User: My target is a DUF38 domain-containing protein from Caenorhabditis bovis, possibly just one domain of it: MCFRVIHIFECSTVFNQVNDHLDTVLGFTDILREVYSYEELRIPIEMLETAEEFLDSCLDETNRYIFFMKLLNAERLVYGVEKIYHDTYEIEEPVFI

My starting design is an 81-residue minibinder: SEEEEKALKILKKGLEIGLKKYLANPSYSHSDFFLDLARAYSNEEVERVIEVLEKRRGGRKHIRKFIDEGKKAFEEYKKSQ

Modelled complex:
């Protein structure tokens, strides 16, 4: 089995996982905007927009290192938004798995 | 409107709890959020929340997905009652 075939399947799986993570946080953020102002959510919104840009740029990326760097950057931005929400709402960190 | 404002207050209360749950457990979904609303509020109140969300955010892809998943979960909840 050639490396490129395995790589393609792995890239698609990781891409879908990061995209699903982004979609979940976007959904909560979009609903938060109904009850909180743009000024209160500006930084999270801009971070999520940047994450979307990284994921969109993956669609035609053929270099595997650049592809995964884009996925990593997007995922780090999504986790950064979660951290902001955690700090804003004083939520305890996850204690399991 | 007054009905819309009441629905937004329910949504805000639900979000304060639901966001904390999501941050504690990333497996907590949009569907779980609406099920929590359905357990805490009357069917009529949850229907109002969904209607307000549809009215105000009909064009945005991610809020539509959120609402569609929530509606499906809520309809299944009502059938199980």
């Amino acid at each position: 089995m050639c490396f490129r075939v395995i790589h393609i399947f792995e890239c698609s799986t990781v891409f879908n996982q990061v995209n699903d993570h982004l979609d979940t946080v976007l959904g909560f953020t979009d609903i938060l905007r109904e009850v909180y102002s743009y000024e209160e959510l500006r930084i999270p919104i801009e971070m999520l927009e940047t994450a979307e840009e990284f994921l969109d740029s993956c669609l035609d990326e053929t270099n595997r290192y650049i592809f995964f760097m884009k996925l990593l950057n997007a995922e780090r931005l999504v986790y950064g938004v979660e951290k902001i929400y955690h700090d804003t709402y004083e939520i305890e960190e996850p204690v399991f798995i | 409107s007054e009905e819309e404002e009441k629905a937004l207050k329910i949504l805000k209360k639900g979000l304060e709890i639901g966001l904390k749950k999501y941050l504690a457990n990333p497996s907590y979904s949009h569907s779980d959020f609406f099920l929590d609303l359905a357990r805490a509020y009357s069917n009529e109140e949850v229907e109002r929340v969904i209607e307000v969300l549809e009215k105000r955010r009909g064009g945005r892809k991610h809020i539509r997905k959120f609402i569609d998943e929530g509606k499906k979960a809520f309809e299944e909840y009502k059938k199980s009652q």

How does it sit?

Reply: It lies across a target helix bearing Phe28, Ile31 and Leu32. The binder's first helix covers these with Leu11, Leu15, Leu19 and Tyr22, while its Leu23 reaches target Tyr85 and His86. Binder His30, on the second helix, hydrogen-bonds to the backbone of target Thr24. The third contributes Leu53 and Arg56, and the fourth His62, Ile63 and Phe66. All structures and binding effects here are computed estimates, untested by experiment.

User: Is a candidate with R57Q and H62M expected to keep, gain or lose binding?

Reply: It is likely to lose binding, and has no reliable pose. Binder Arg57 has no steady partner, but His62 hydrogen-bonds to target Asp23 and touches Leu26. Methionine cannot make that bond, which may matter, though either mutation could be responsible.

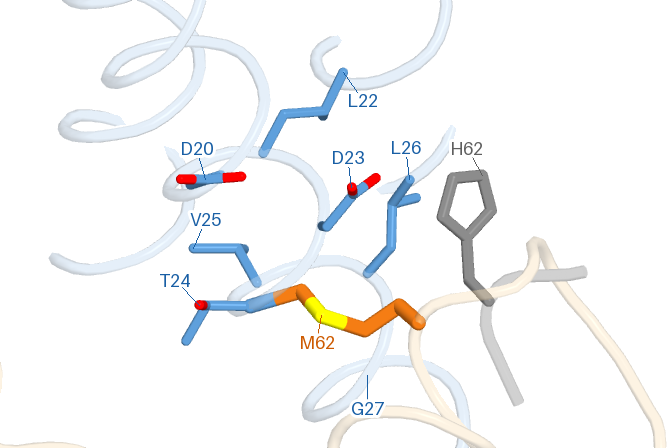
H62M near target Asp23 and Leu26, with the old side chain gray, the new one orange and target residues blue. In every panel, a dashed line is a polar contact in that particular model; the description keeps to bonds found in a majority of the models.

User: Do Y22H and H62W improve affinity?

Reply: No, predicted affinity drops, and the pose is uncertain. In the parent, the best design so far, Tyr22 covers target Thr24, Val25 and Phe28 and hydrogen-bonds to Glu82. Histidine may be too short for that, and tryptophan at 62 may be too bulky.

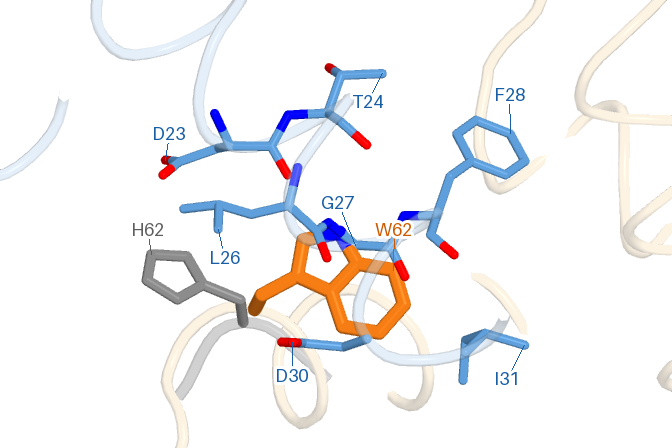
H62W overlaid on the parent's pose, near target Asp23, Leu26 and Gly27.

User: How do K12S and R57A affect recognition of the target?

Reply: Predicted recognition improves, so this becomes the parent. The contacts don't explain why. Binder Ser12 keeps target Val35 but loses Tyr36, position 57 still has no steady partner, and binder Lys20 and Leu23 let go of target Ile91.

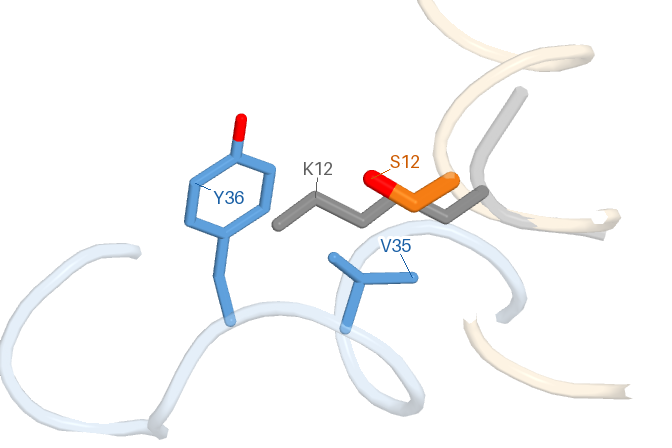
K12S beside target Val35 and Tyr36.

User: Characterise the effect of Y22R with H62L.

Reply: Very unfavourable: modelled binding suffers badly, with no dependable pose. Arginine could pair with target Glu82, but it removes the binder's aromatic ring from Val25 and Phe28, a plausible cost. The loss of binder His62, which touches target Leu26 in this parent, may also contribute.

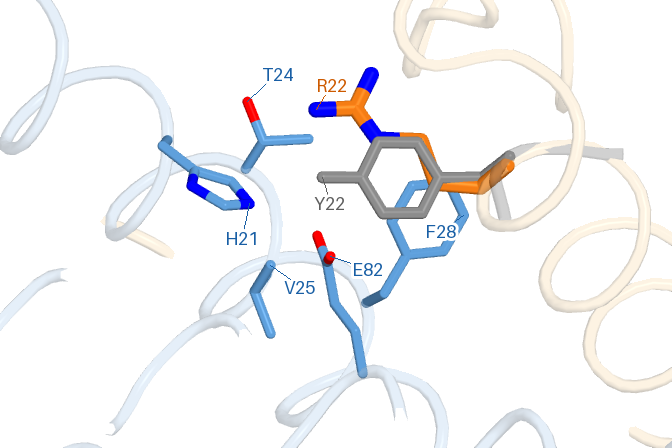
Y22R overlaid on the parent's pose, near target Val25, Phe28 and Glu82.

User: Quick check on S12K: gain, loss or wash?

Reply: A predicted gain, and it carries forward. The binder's restored lysine spans target Val35 and Tyr36, probably using the long hydrocarbon stem that serine lacks. Binder Leu8 also meets Val35, although Arg60 comes near the like-charged target Arg33. This candidate differs from the start only by R57A, so that mutation appears helpful by itself.

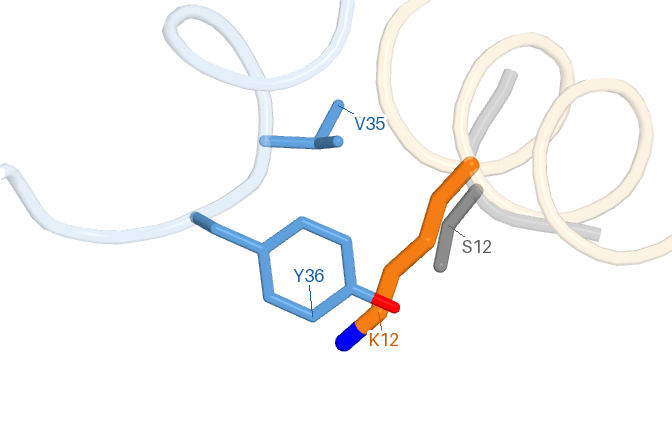
S12K beside target Val35 and Tyr36.

User: If the binder carried L23I, would it bind more strongly?

Reply: No, it is expected to weaken sharply. Like leucine, isoleucine at this first-helix position touches target Glu82, Tyr85 and His86, and binder Lys20 even gains target Glu90. The contacts don't account for the drop, but branching next to the backbone may suit this helix less well.

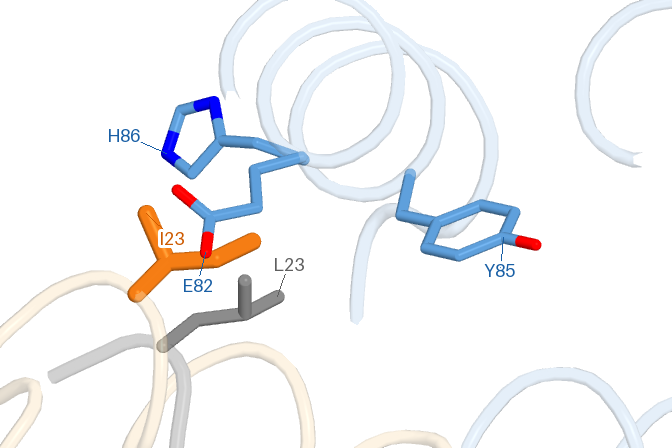
L23I against target Glu82, Tyr85 and His86.

User: Would H30I with F66Q keep, gain or lose binding?

Reply: It is likely to lose a great deal. Binder Ile30 still touches target Phe28 but cannot hydrogen-bond to Thr24. Binder Gln66 gives up phenylalanine's hold on target Gly27, Phe28 and Ile31, and only grazes Asp23. Binder Ile63 also loses a backbone hydrogen bond with target Asp30. Both polar and hydrophobic contacts go, so neither mutation can be singled out.

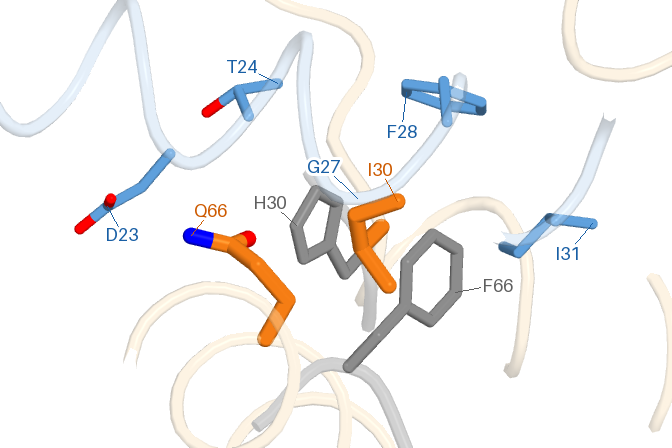
H30I and F66Q around target Thr24, Gly27, Phe28 and Ile31.

User: Is affinity any higher with L19A and K65S?

Reply: No, predicted affinity falls steeply, and the binder's placement is unclear. The parent's Leu19 bridges target Phe28, Leu32 and Tyr85, whereas its Lys65 only brushes Asp23. A gap left by alanine is the likelier cause, though the pairing leaves that unproven.

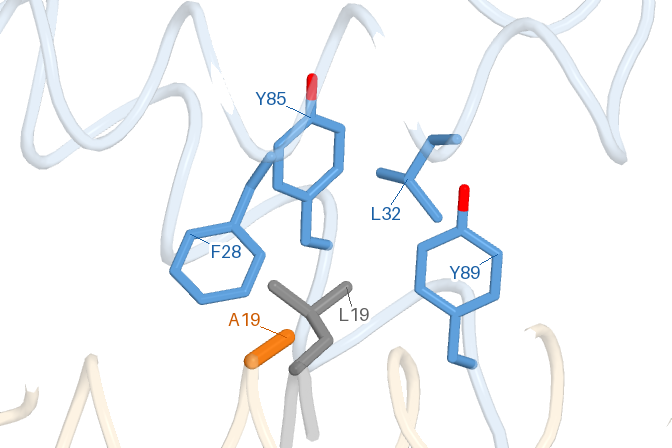
L19A among target Phe28, Leu32, Tyr85 and Tyr89.

User: What do G18I and H62V do to recognition?

Reply: Modelled recognition suffers greatly, with no trustworthy pose. Binder Gly18 has no steady target contact, so isoleucine might crowd the binder's own fold. Valine at 62 cannot reproduce histidine's hydrogen bond to target Asp23.

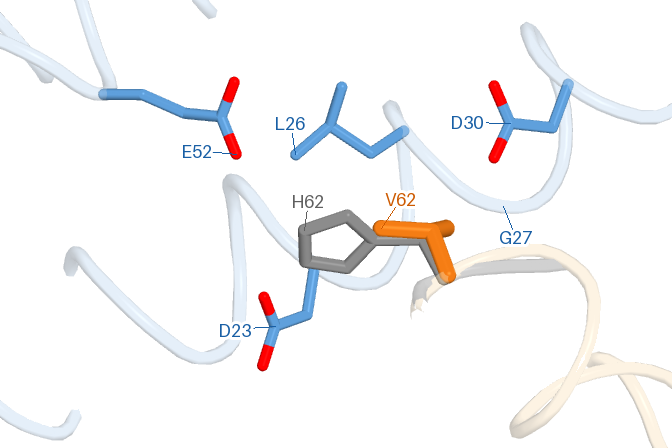
H62V overlaid on the parent's pose, near target Asp23, Leu26 and Asp30.

User: How would you characterise L15A with H30Y?

Reply: Favourable: predicted binding improves, making this the parent. Binder Tyr30 hydrogen-bonds to the backbone of target Asp23 as well as Thr24, and lies against Gly27 and Phe28. Binder Ala15 only skims target Ile31 and Leu32, which leucine covered. Elsewhere, binder Glu16 gains a hydrogen bond to target Tyr36, while Leu8 leaves target Val35 and Tyr22 packs less against Glu82. Tyrosine's longer reach is a plausible benefit, but it isn't isolated here.

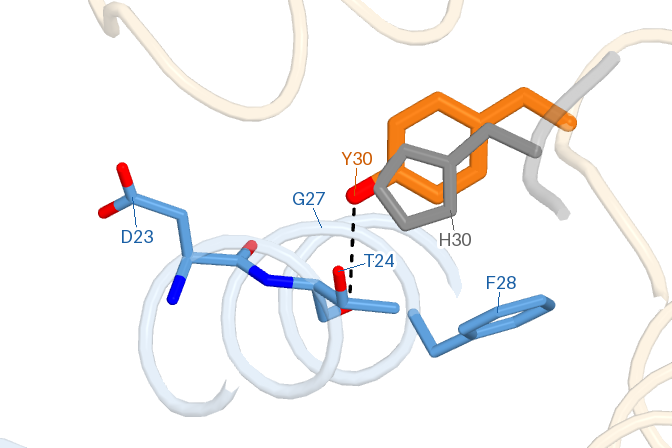
H30Y beside target Asp23, Thr24, Gly27 and Phe28.

User: A15Q with F33Y: gain, loss or wash?

Reply: A large predicted loss, with the pose unresolved. Glutamine would put a polar amide against the target's oily Ile31 and Leu32. Binder Phe33 has no steady target contact, so an added hydroxyl might instead disturb the binder's own packing.

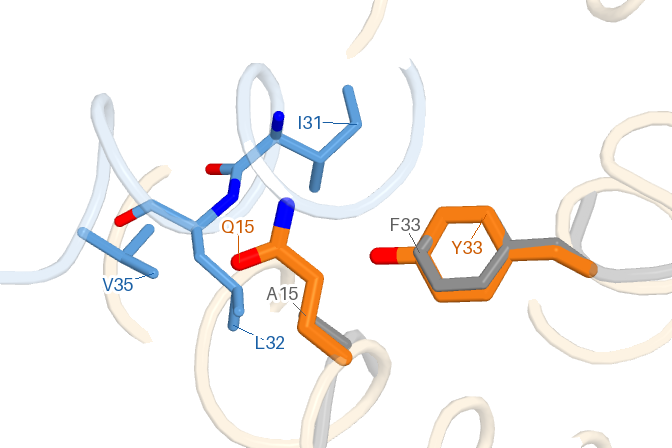
A15Q and F33Y overlaid on the parent's pose, with target Ile31, Leu32 and Val35.

User: Would L19M make binding stronger?

Reply: No, it is expected to weaken. Binder Met19 meets the same target rings as the parent's leucine: Phe28, Tyr85 and Tyr89. The contacts offer no explanation, though a more flexible chain may cost more to hold in place.

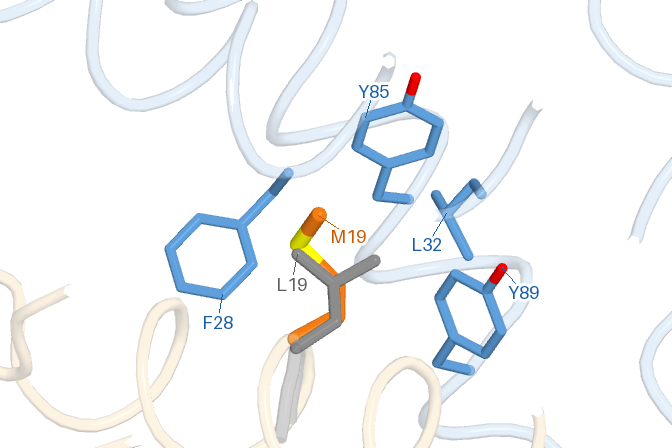
L19M among target Phe28, Leu32, Tyr85 and Tyr89.

User: Should L11M keep, gain or lose binding?

Reply: It is likely to lose heavily. Binder Leu11 rests on target Ile31 and Val35. Methionine keeps Val35 but trades Ile31 for the charged Glu34, suggesting that leucine's branched shape better covers this hydrophobic patch.

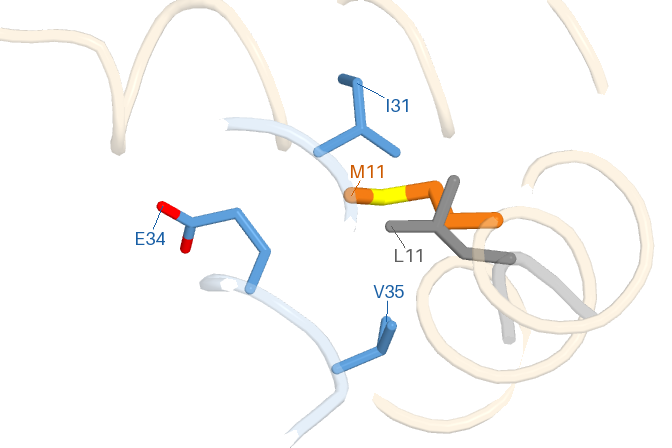
L11M near target Ile31, Glu34 and Val35.

User: Does affinity improve with L11W and Y30R?

Reply: No, computed affinity drops sharply, and no pose is convincing. Tryptophan may be too large for the binder's spot against target Ile31 and Val35. Arginine at 30 can donate hydrogen bonds, but lacks tyrosine's aromatic face for target Gly27 and Phe28. Either could be at fault.

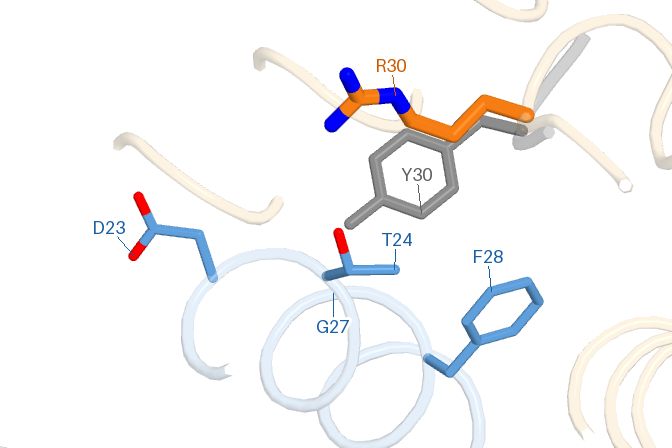
Y30R overlaid on the parent's pose, near target Asp23, Thr24, Gly27 and Phe28.

User: How does recognition respond to A15L and I63A?

Reply: Predicted recognition improves, and both mutations carry forward. Binder Leu15 again covers target Ile31 and Leu32. Binder Ala63 gives up target Ile31 and Glu34 but keeps its backbone hydrogen bond with Asp30. Meanwhile, binder Arg60 gains a hydrogen bond to that aspartate's backbone, Ala57 reaches target Glu34 and Leu8 regains Val35, although binder Tyr28 leaves target Phe28. The smaller residue at 63 may let its neighbours settle closer, but the credit cannot be divided.

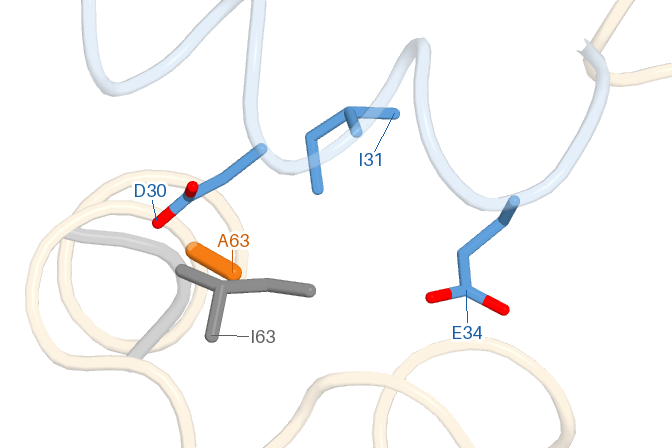
I63A beside target Asp30, Ile31 and Glu34.

User: Characterise the effect of Y30H with R60E.

Reply: Strongly unfavourable for predicted binding. Binder His30 keeps the hydrogen bond to target Thr24 but loses the one to Asp23. In the binder's loop, Arg60 forms a salt bridge with target Glu34 and hydrogen-bonds to Asp30, despite the nearby Arg33. Glutamate forfeits those links and sets a negative charge by Asp30. Binder Lys20 also loses target Tyr89. Both mutations plausibly contribute.

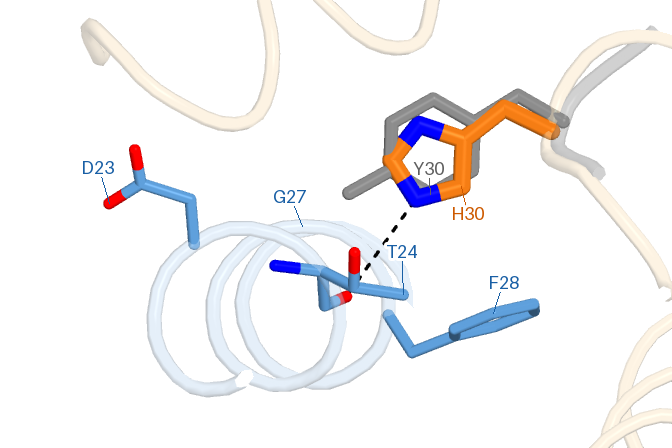
Y30H beside target Asp23, Thr24, Gly27 and Phe28.

User: R60N with F66Y: gain, loss or wash?

Reply: A large predicted loss, without a reliable pose. Neutral asparagine cannot replace the binder's salt bridge to target Glu34. Tyrosine at 66 adds a hydroxyl where phenylalanine sits against target Gly27, Phe28 and Ile31, possibly with no room or partner for it.

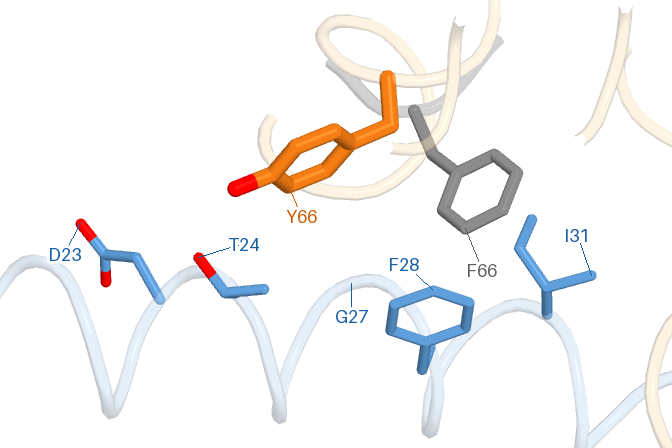
F66Y overlaid on the parent's pose, near target Gly27, Phe28 and Ile31.

User: Which design is best overall?

Reply: The candidate from A15L and I63A, which differs from the start by H30Y, R57A and I63A. It is predicted to bind far better than the start, with a confidently modelled interface.

Its sequence is: SEEEEKALKILKKGLEIGLKKYLANPSYSYSDFFLDLARAYSNEEVERVIEVLEKRAGGRKHARKFIDEGKKAFEEYKKSQ

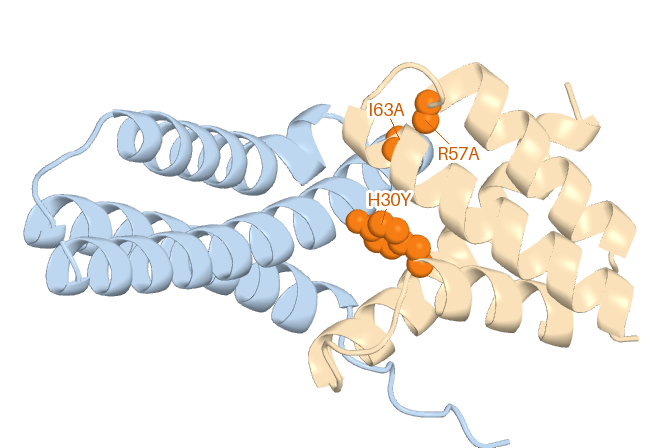
The final complex, with the target pale blue, the binder pale orange and the side chains of H30Y, R57A and I63A as orange spheres.

User: So what does this target want from a binder?

Reply: The predictions favour hydrophobic cover over target Phe28, Ile31, Leu32 and Val35, extending to Tyr85. Single mutations support leucine at binder positions 11, 19 and 23, lysine at 12 and alanine at 57. The best design also places Leu15 and Phe66 on that surface, with a small Ala63 beside target Asp30.

Around the edge, they favour binder side chains that both pack and make polar links: Tyr22 to target Glu82, Tyr30 to the backbone of Asp23 and Thr24, His62 to Asp23, and Arg60 to Asp30 and Glu34. That evidence comes from paired mutations, so it is less certain.

The predictions argue against methionine at binder positions 11 and 19 and isoleucine at 23, however conservative these look. More tentatively, avoid polar groups on the hydrophobic patch, replacing binder His62, or removing the positive charge at 60.